Redesigning a helical minibinder against an ATP-binding protein

The binder covers a surface of this ATP-binding protein where helices and loops present aromatic rings and prolines, interspersed with charged side chains. The starting design lays two helices across it. All structures and outcomes here are a computer model's predictions, not experimental measurements.

Target sequence: MPEPGIHALHGFIGLGKTTFARHLERTLPGMRFTPDEWMVALYGPDPPEGLFPVSFARVMAVMEAQWTRALELGVPVILDHGFWTRAGRDALRAKAAALNVPLTLYALTLPEEEALRRVRQRNLEAGALFITSETFALFRARFEPLGADEAAAVVEG

Starting binder sequence: MKKKKSEDEEDEKLAKKAHRIVEKAFEETEKLKEKAKNDEELAEVEEFFDNFMSALINMVSRRRR

Modelled complex:
């Protein structure tokens, strides 16, 4: 069986995180955990107003129970989550250490202008909602690049 | 073809709704941070918020296929 381990993705909006996560799912192989897929399955594509924090916390708790169990069974897990901030990445590192499993962080990097262009193009191709500049600015303000002391596998950027 | 009319209005309503959800999430996260007792709890709140933001934008951006 493959060695158990957490494979986590770090990258800003529009960098193809889920595409890369699906690649890992096939090639490790492993189990992929993409929270927006679960949220769409449970609530539909139109998010309810009161989703945060309680309903989302319940989704994430069920998801974590599943990927924790997968690790115990020796199955690699792919966390297609946010991980935008250093604090969030450090929390994941602490969790991997407590579980005594390897953690691989994948850094998907791209200049901000190209990332924005890909988001706009993705919206056009998928028929998805236009992301407002106000919403994009809020996401951008949260993004913290990897520190020089953070080990990561760099993915095409 | 009927494409761009009512779908554009519905899409704009969803985008504005998503923005309101994001603003509320910032407010709720500040409340959670105020309750955090140590750096470990703060880091958990930050991870939780980051995961929500990523999931929401993907949900809104890709809901139609």
């Amino acid at each position: 069986m493959p060695e158990p381990g957490i494979h986590a993705l770090h990258g800003f909006i529009g960098l193809g995180k889920t595409t890369f996560a699906r690649h890992l799912e096939r090639t490790l192989p492993g189990m992929r955990f993409t929270p927006d897929e679960w949220m769409v399955a449970l609530y539909g594509p139109d998010p309810p107003e009161g989703l945060f924090p309680v309903s989302f916390a319940r989704v994430m708790a069920v998801m974590e129970a599943q990927w924790t169990r997968a690790l115990e069974l020796g199955v690699p897990v792919i966390l297609d989550h946010g991980f935008w901030t250093r604090a969030g990445r450090d929390a994941l590192r602490a969790k991997a250490a407590a579980l005594n499993v390897p953690l691989t962080l994948y850094a998907l990097t791209l200049p901000e202008e190209e990332a924005l262009r890909r988001v706009r193009q993705r919206n056009l191709e998928a028929g998805a909602l236009f992301i407002t500049s106000e919403t994009f600015a809020l996401f951008r303000a949260r993004f913290e690049p990897l520190g020089a002391d953070e080990a990561a596998a760099v993915v095409e950027g | 073809m009927k494409k761009k009319k009512s779908e554009d209005e519905e899409d704009e309503k969803l985008a504005k709704k998503a923005h309101r959800i994001v603003e509320k999430a910032f407010e709720e996260t500040e409340k959670l941070k105020e309750k955090a007792k140590n750096d470990e709890e703060l880091a958990e709140v930050e991870e939780f918020f980051d995961n929500f933001m990523s999931a929401l934008i993907n949900m809104v951006s890709r809901r139609r296929r």

Target residues are marked as such; all others belong to the binder. Each trial modifies the baseline, the best design so far.

Trial 1. K17E + D50R + S61E + R62F reverses two charges. K17 forms a salt bridge with target D46; D50 forms one with target R142 and hydrogen-bonds to target T85. S61 and R62 only graze the target. Predicted binding is greatly reduced, and no reliable complex emerges. Both reversals would bring like charges together, a plausible cause.

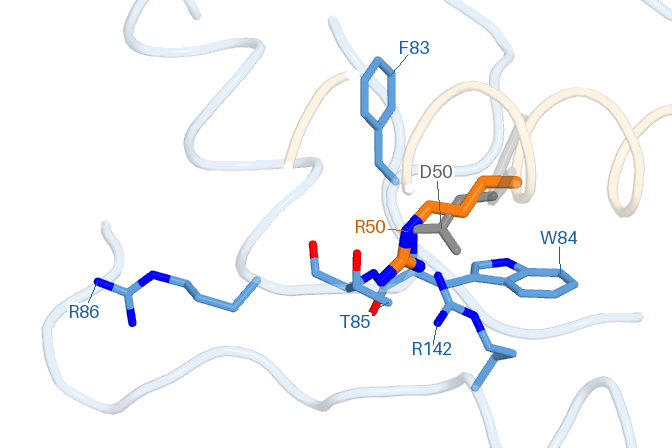
D50R, overlaid on the earlier pose near target W84, T85 and R142, with the old side chain gray, the new one orange and target residues blue. The close-ups each come from a single predicted structure, whose polar contacts are dashed; the description keeps to bonds found in a majority of the models.

Trial 2. L14A + T29A + F49L + I57L alters mostly hydrophobic contacts: L14 with target D46 and P47, T29 faintly with target F52, F49 with target R142, and I57 with target I13, I131 and F139. The combination is predicted to be deleterious. L57 adds target W84, but A14 loses its predecessor's contacts, and A25, E28 and F48 leave target F52. This lost packing may explain the decline.

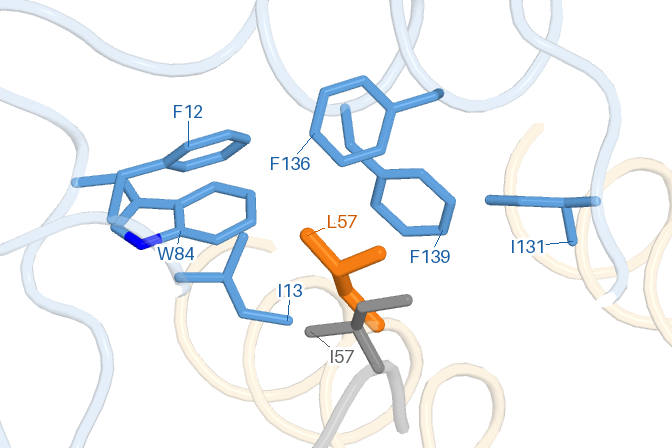
I57L among target I13, W84, I131 and F139.

Trial 3. In A25W + E28W + A43Y + M59K, the first two positions rest on target F52, A43 on target A87, and M59 on target M39, V40 and P47. Predicted binding is much weaker, with no dependable pose. The large rings may crowd the interface, and lysine brings charge into a nonpolar patch.

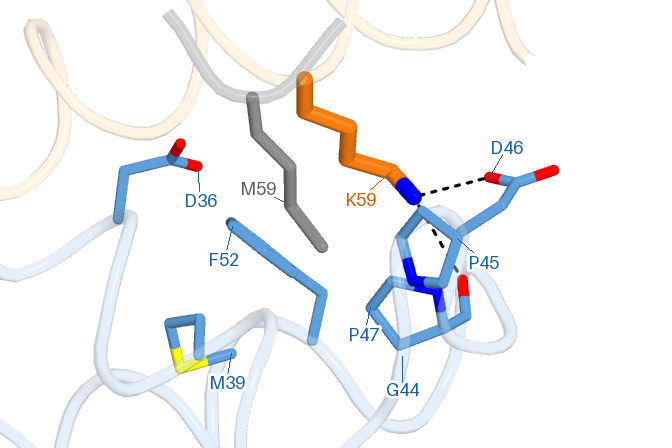
M59K near target D36, M39 and P47.

Trial 4. I21L + D50S + S54T + R63Y replaces I21 against target P47 and E49, D50 beside target T85 and R142, S54 against target W84, and R63 against target P45. The set is predicted to be strongly deleterious, and the model cannot place the binder reliably. Serine cannot preserve the salt bridge to target R142, though any of the changes could contribute.

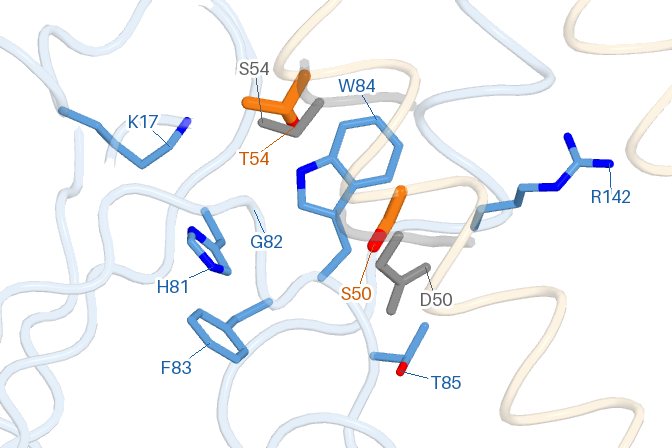
D50S and S54T near target W84, T85 and R142.

Trial 5. A43L + E44V + E46Q makes the start of the second helix less acidic. A43 touches target A87, E44 has no lasting partner, and E46 pairs with target R142. Predicted binding falls sharply, leaving no credible pose. Glutamine keeps glutamate's shape without its charge, so a lost salt bridge is one possible cause.

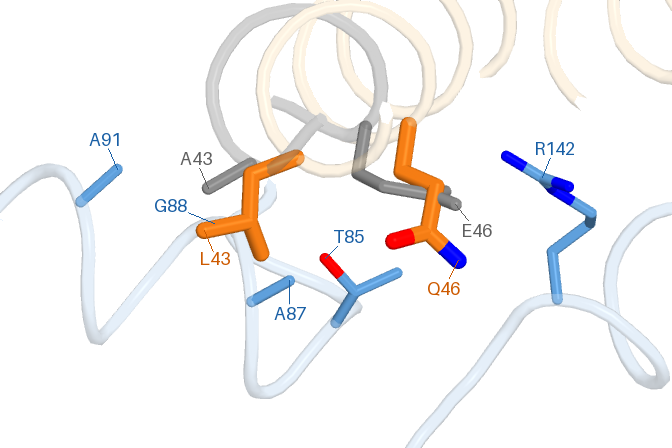
E46Q and A43L near target A87 and R142.

Trial 6. D11N + E12R + L32F + F52Y changes three residues with little or no target contact, along with F52, which lies against target L51, F52 and F56. Predicted binding is far weaker, and the pose is unresolved. Tyrosine's hydroxyl may be poorly accommodated among these nonpolar groups, although its effect is not isolated.

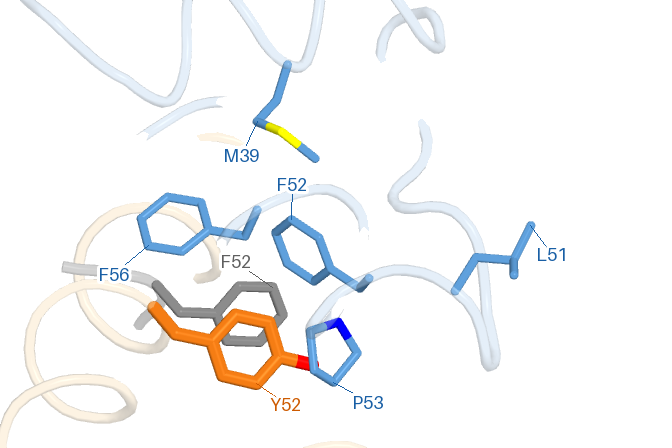
F52Y beside target L51, F52 and F56.

Trial 7. N51T replaces an asparagine that contacts target F56, M60 and H81 and hydrogen-bonds to the backbone of target G82. The change is predicted to be beneficial and enters the baseline. T51 gives up that bond but adds packing against target P35, while N58 gains a hydrogen bond to target D36. Threonine's methyl group probably suits this largely nonpolar pocket better than an amide does.

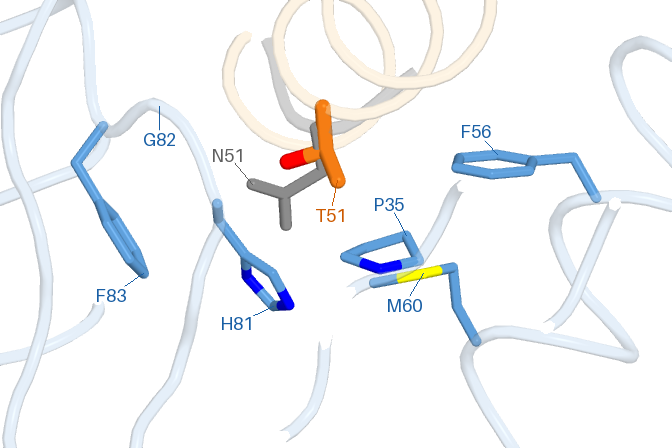
N51T among target P35, F56, M60 and H81.

Trial 8. I21W + F48V + R64M enlarges I21, next to target P47 and E49, shrinks F48, which spans target F52, P53, F56 and A57, and neutralizes R64, beside target A126 and F130. Predicted binding is greatly reduced. W21 gains no partners, M64 touches target L129 and F130, and V48 no longer reaches target F52 or P53. Valine is probably too small to cover this patch.

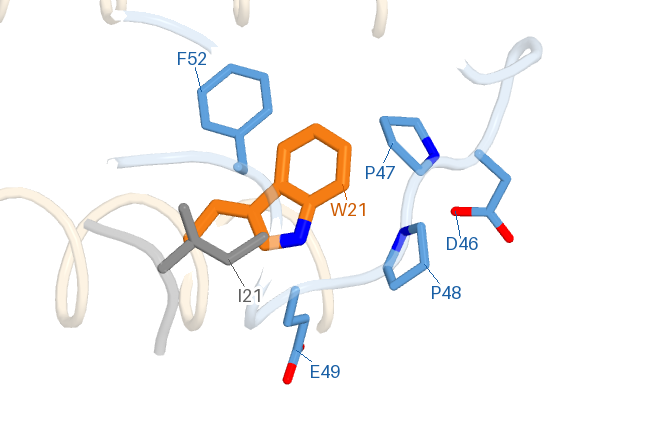
I21W near target P47, E49 and F52.

Trial 9. S54F + A55P + N58A affects neighboring helical turns. S54 brushes target K17 and W84, A55 sits against target P35, D36 and F56, and N58 hydrogen-bonds to target D36. The changes are predicted to be severely deleterious, and no convincing complex forms. Proline may disrupt the helix, phenylalanine may not fit, and alanine cannot supply the side-chain hydrogen bond.

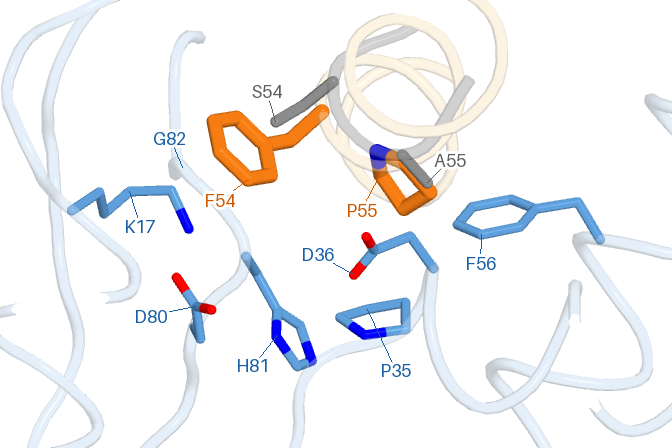
S54F and A55P near target K17, P35, D36 and F56.

Trial 10. A18V + A43N + N58R changes A18, which has no persistent contact, A43 beside target A87, and N58, bonded to target D36. Predicted binding is improved, and all three are carried forward. V18 lightly touches target F130, I131 and T135, and N43 adds target A91. R58 forms salt bridges with target D36 and D80 and hydrogen-bonds to target T18. Its reach into this acidic site likely outweighs repulsion from nearby target K17, though the gain belongs to the set.

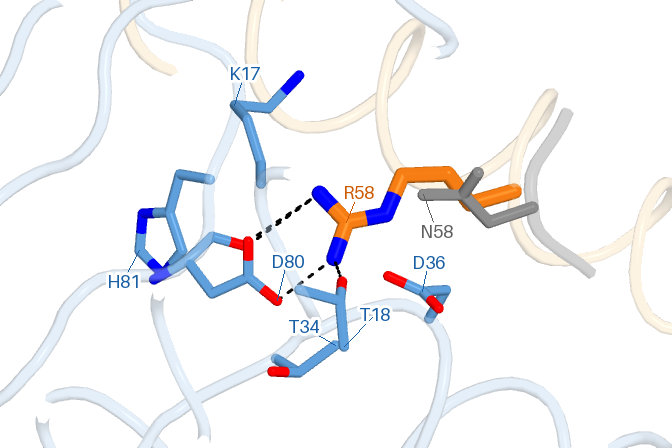
N58R near target K17, T18, D36 and D80.

Trial 11. E47L removes a charge lying against target F83, G88 and A91. The change is predicted to be neutral and is not adopted. Leucine keeps the same partners, while D50 loses a hydrogen bond to the backbone of target T85. The position apparently needs no negative charge.

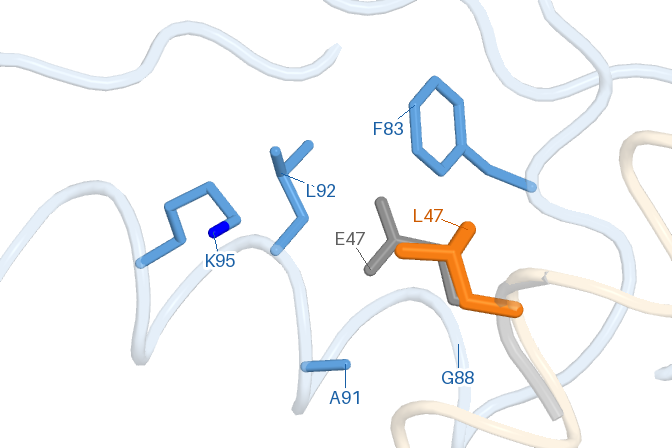
E47L beside target F83, G88 and A91.

Trial 12. E7K + E47L + F52L combines the same leucine with changes at E7, which has no regular partner, and F52, which packs against target F52 and F56. Predicted binding is weaker. L52 retains both partners, but A25 and E28 lose target F52, and F26 loses target L138. Since E47L alone is predicted to be neutral and K7 stays off the interface, the missing ring is the likeliest cause.

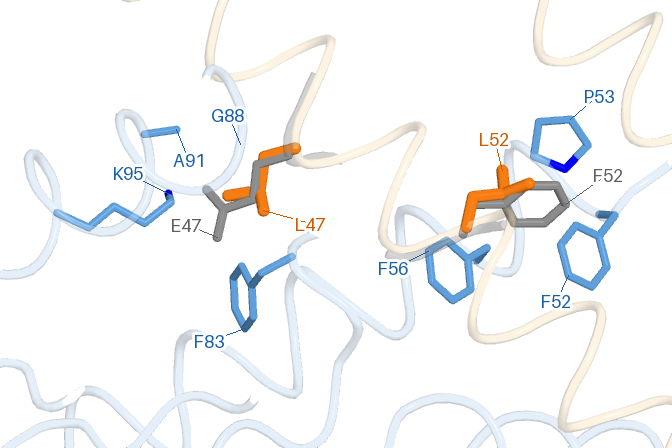
E47L and F52L with target F52, F56, F83 and A91.

Trial 13. D8E lengthens an acidic side chain that makes no sustained contact. Predicted binding is unchanged, and the baseline stands. E8 also lacks a target partner, so the extra length probably matters little.

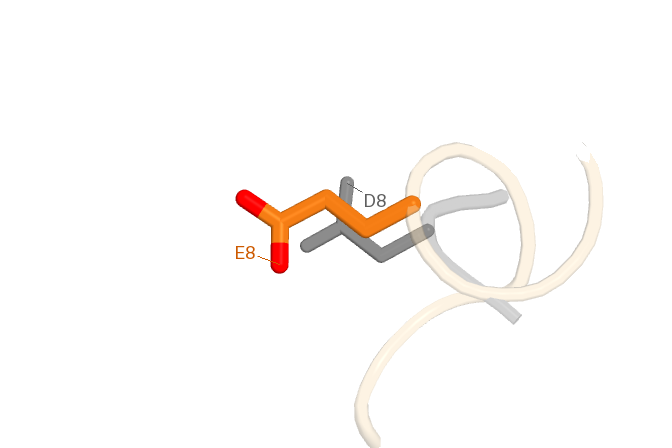
D8E, with no target residue close enough to be drawn.

Trial 14. L14E + N43E + E46D + E47K alters L14 against target F130, N43 against target A87 and A91, E46 in its salt bridge with target R142, and E47 against target F83, G88 and A91. Predicted binding is much weaker, with no trustworthy pose. New charges meet nonpolar surfaces, and aspartate may be too short to pair well with target R142.

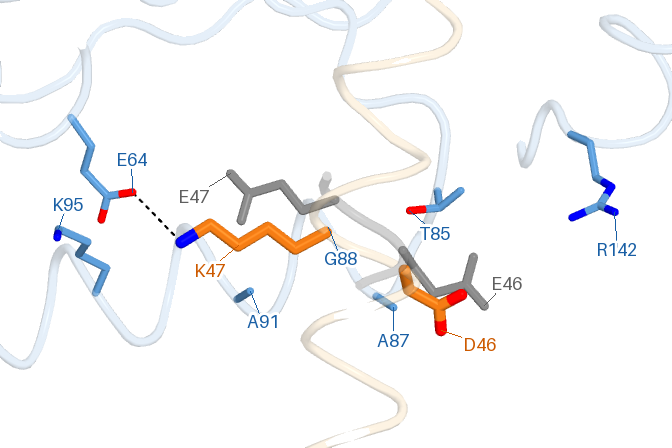
E47K and E46D near target A87, A91, K95 and R142.

Trial 15. A15G + E47L + S54D + I57L changes A15 against target I131, E47 against target F83, G88 and A91, S54 against target W84, and I57 against target I131 and F139. Predicted binding is stronger, and all four join the baseline. G15 makes a backbone-to-backbone hydrogen bond with target F130, and L47 keeps the same neighbors. D54 forms a salt bridge with target K17 and a hydrogen bond with target W84, while L57 touches target F12, I13, W84 and F139. Binder K17 loses its bridge to target D46. The new polar bonds plausibly drive the gain, since neither leucine accompanies an improvement in earlier trials.

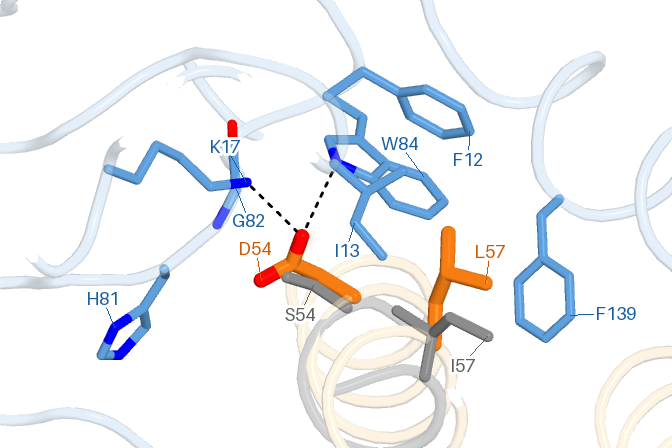
I57L and S54D among target F12, I13, K17, W84 and F139.

Trial 16. H19T + F49L + T51V + F52L involves H19 at target E134 and T135, F49 at target F52 and R142, T51 in the pocket by target P35, and F52 at target F52 and F56. Predicted binding is reduced. T19 preserves a hydrogen bond to target T135, and V51 keeps threonine's contacts, but L49, A25 and E28 all lose target F52. As in trials 2 and 12, replacing phenylalanine with leucine may loosen this cluster.

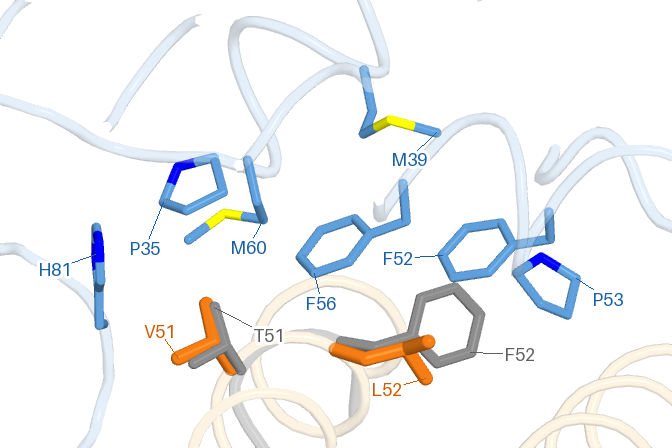
T51V and F52L near target P35, F52, F56 and M60.

Trial 17. V18T + E44D + V60S changes V18, now packed against target P47, I131 and F139, E44, which skims target A91, and V60, against target L129. The combination is predicted to be strongly deleterious. T18 hydrogen-bonds to the backbone of target F130 and D44 pairs with target K95, but the packing of both valines is lost. The new polar bonds apparently cannot replace those hydrophobic contacts.

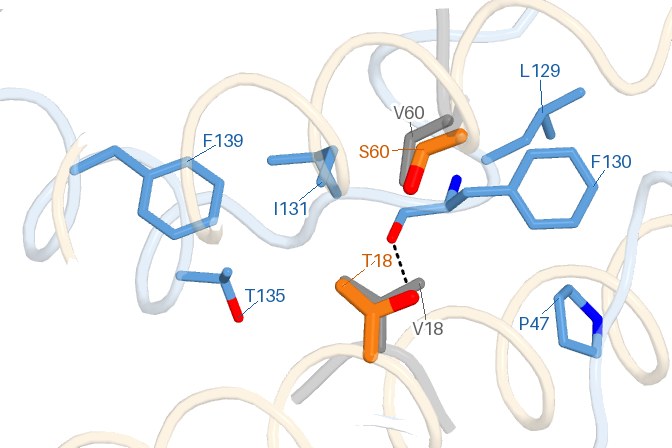
V18T and V60S near target P47, L129, F130, I131 and F139.

The best design comes from trial 15 and carries A15G + A18V + A43N + E47L + N51T + S54D + I57L + N58R. Its predicted binding is far stronger than that of the starting design.

Final binder sequence: MKKKKSEDEEDEKLGKKVHRIVEKAFEETEKLKEKAKNDEELNEVELFFDTFMDALLRMVSRRRR

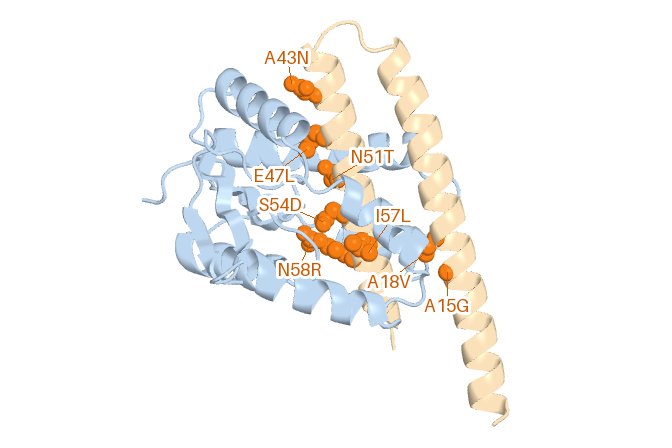
The final complex, with the target pale blue, the binder pale orange and side chains differing from the start as orange spheres.

The predictions favor hydrophobic packing combined with well-placed charges, although most positions are tested only in combination. Phenylalanines at 48, 49 and 52 cover the patch around target F52. Threonine at 51 fits beside target P35, valine at 18 and leucine at 57 meet target F139, and M59 and V60 extend the nonpolar contact. Glycine at 15 accompanies a close backbone approach to target F130. Acids at 46 and 50 pair with target R142, aspartate at 54 with target K17, and arginine at 58 with target D36 and D80. The predictions argue against removing these charges, shrinking the aromatic rings, making the nonpolar contacts polar, or putting proline within the second helix.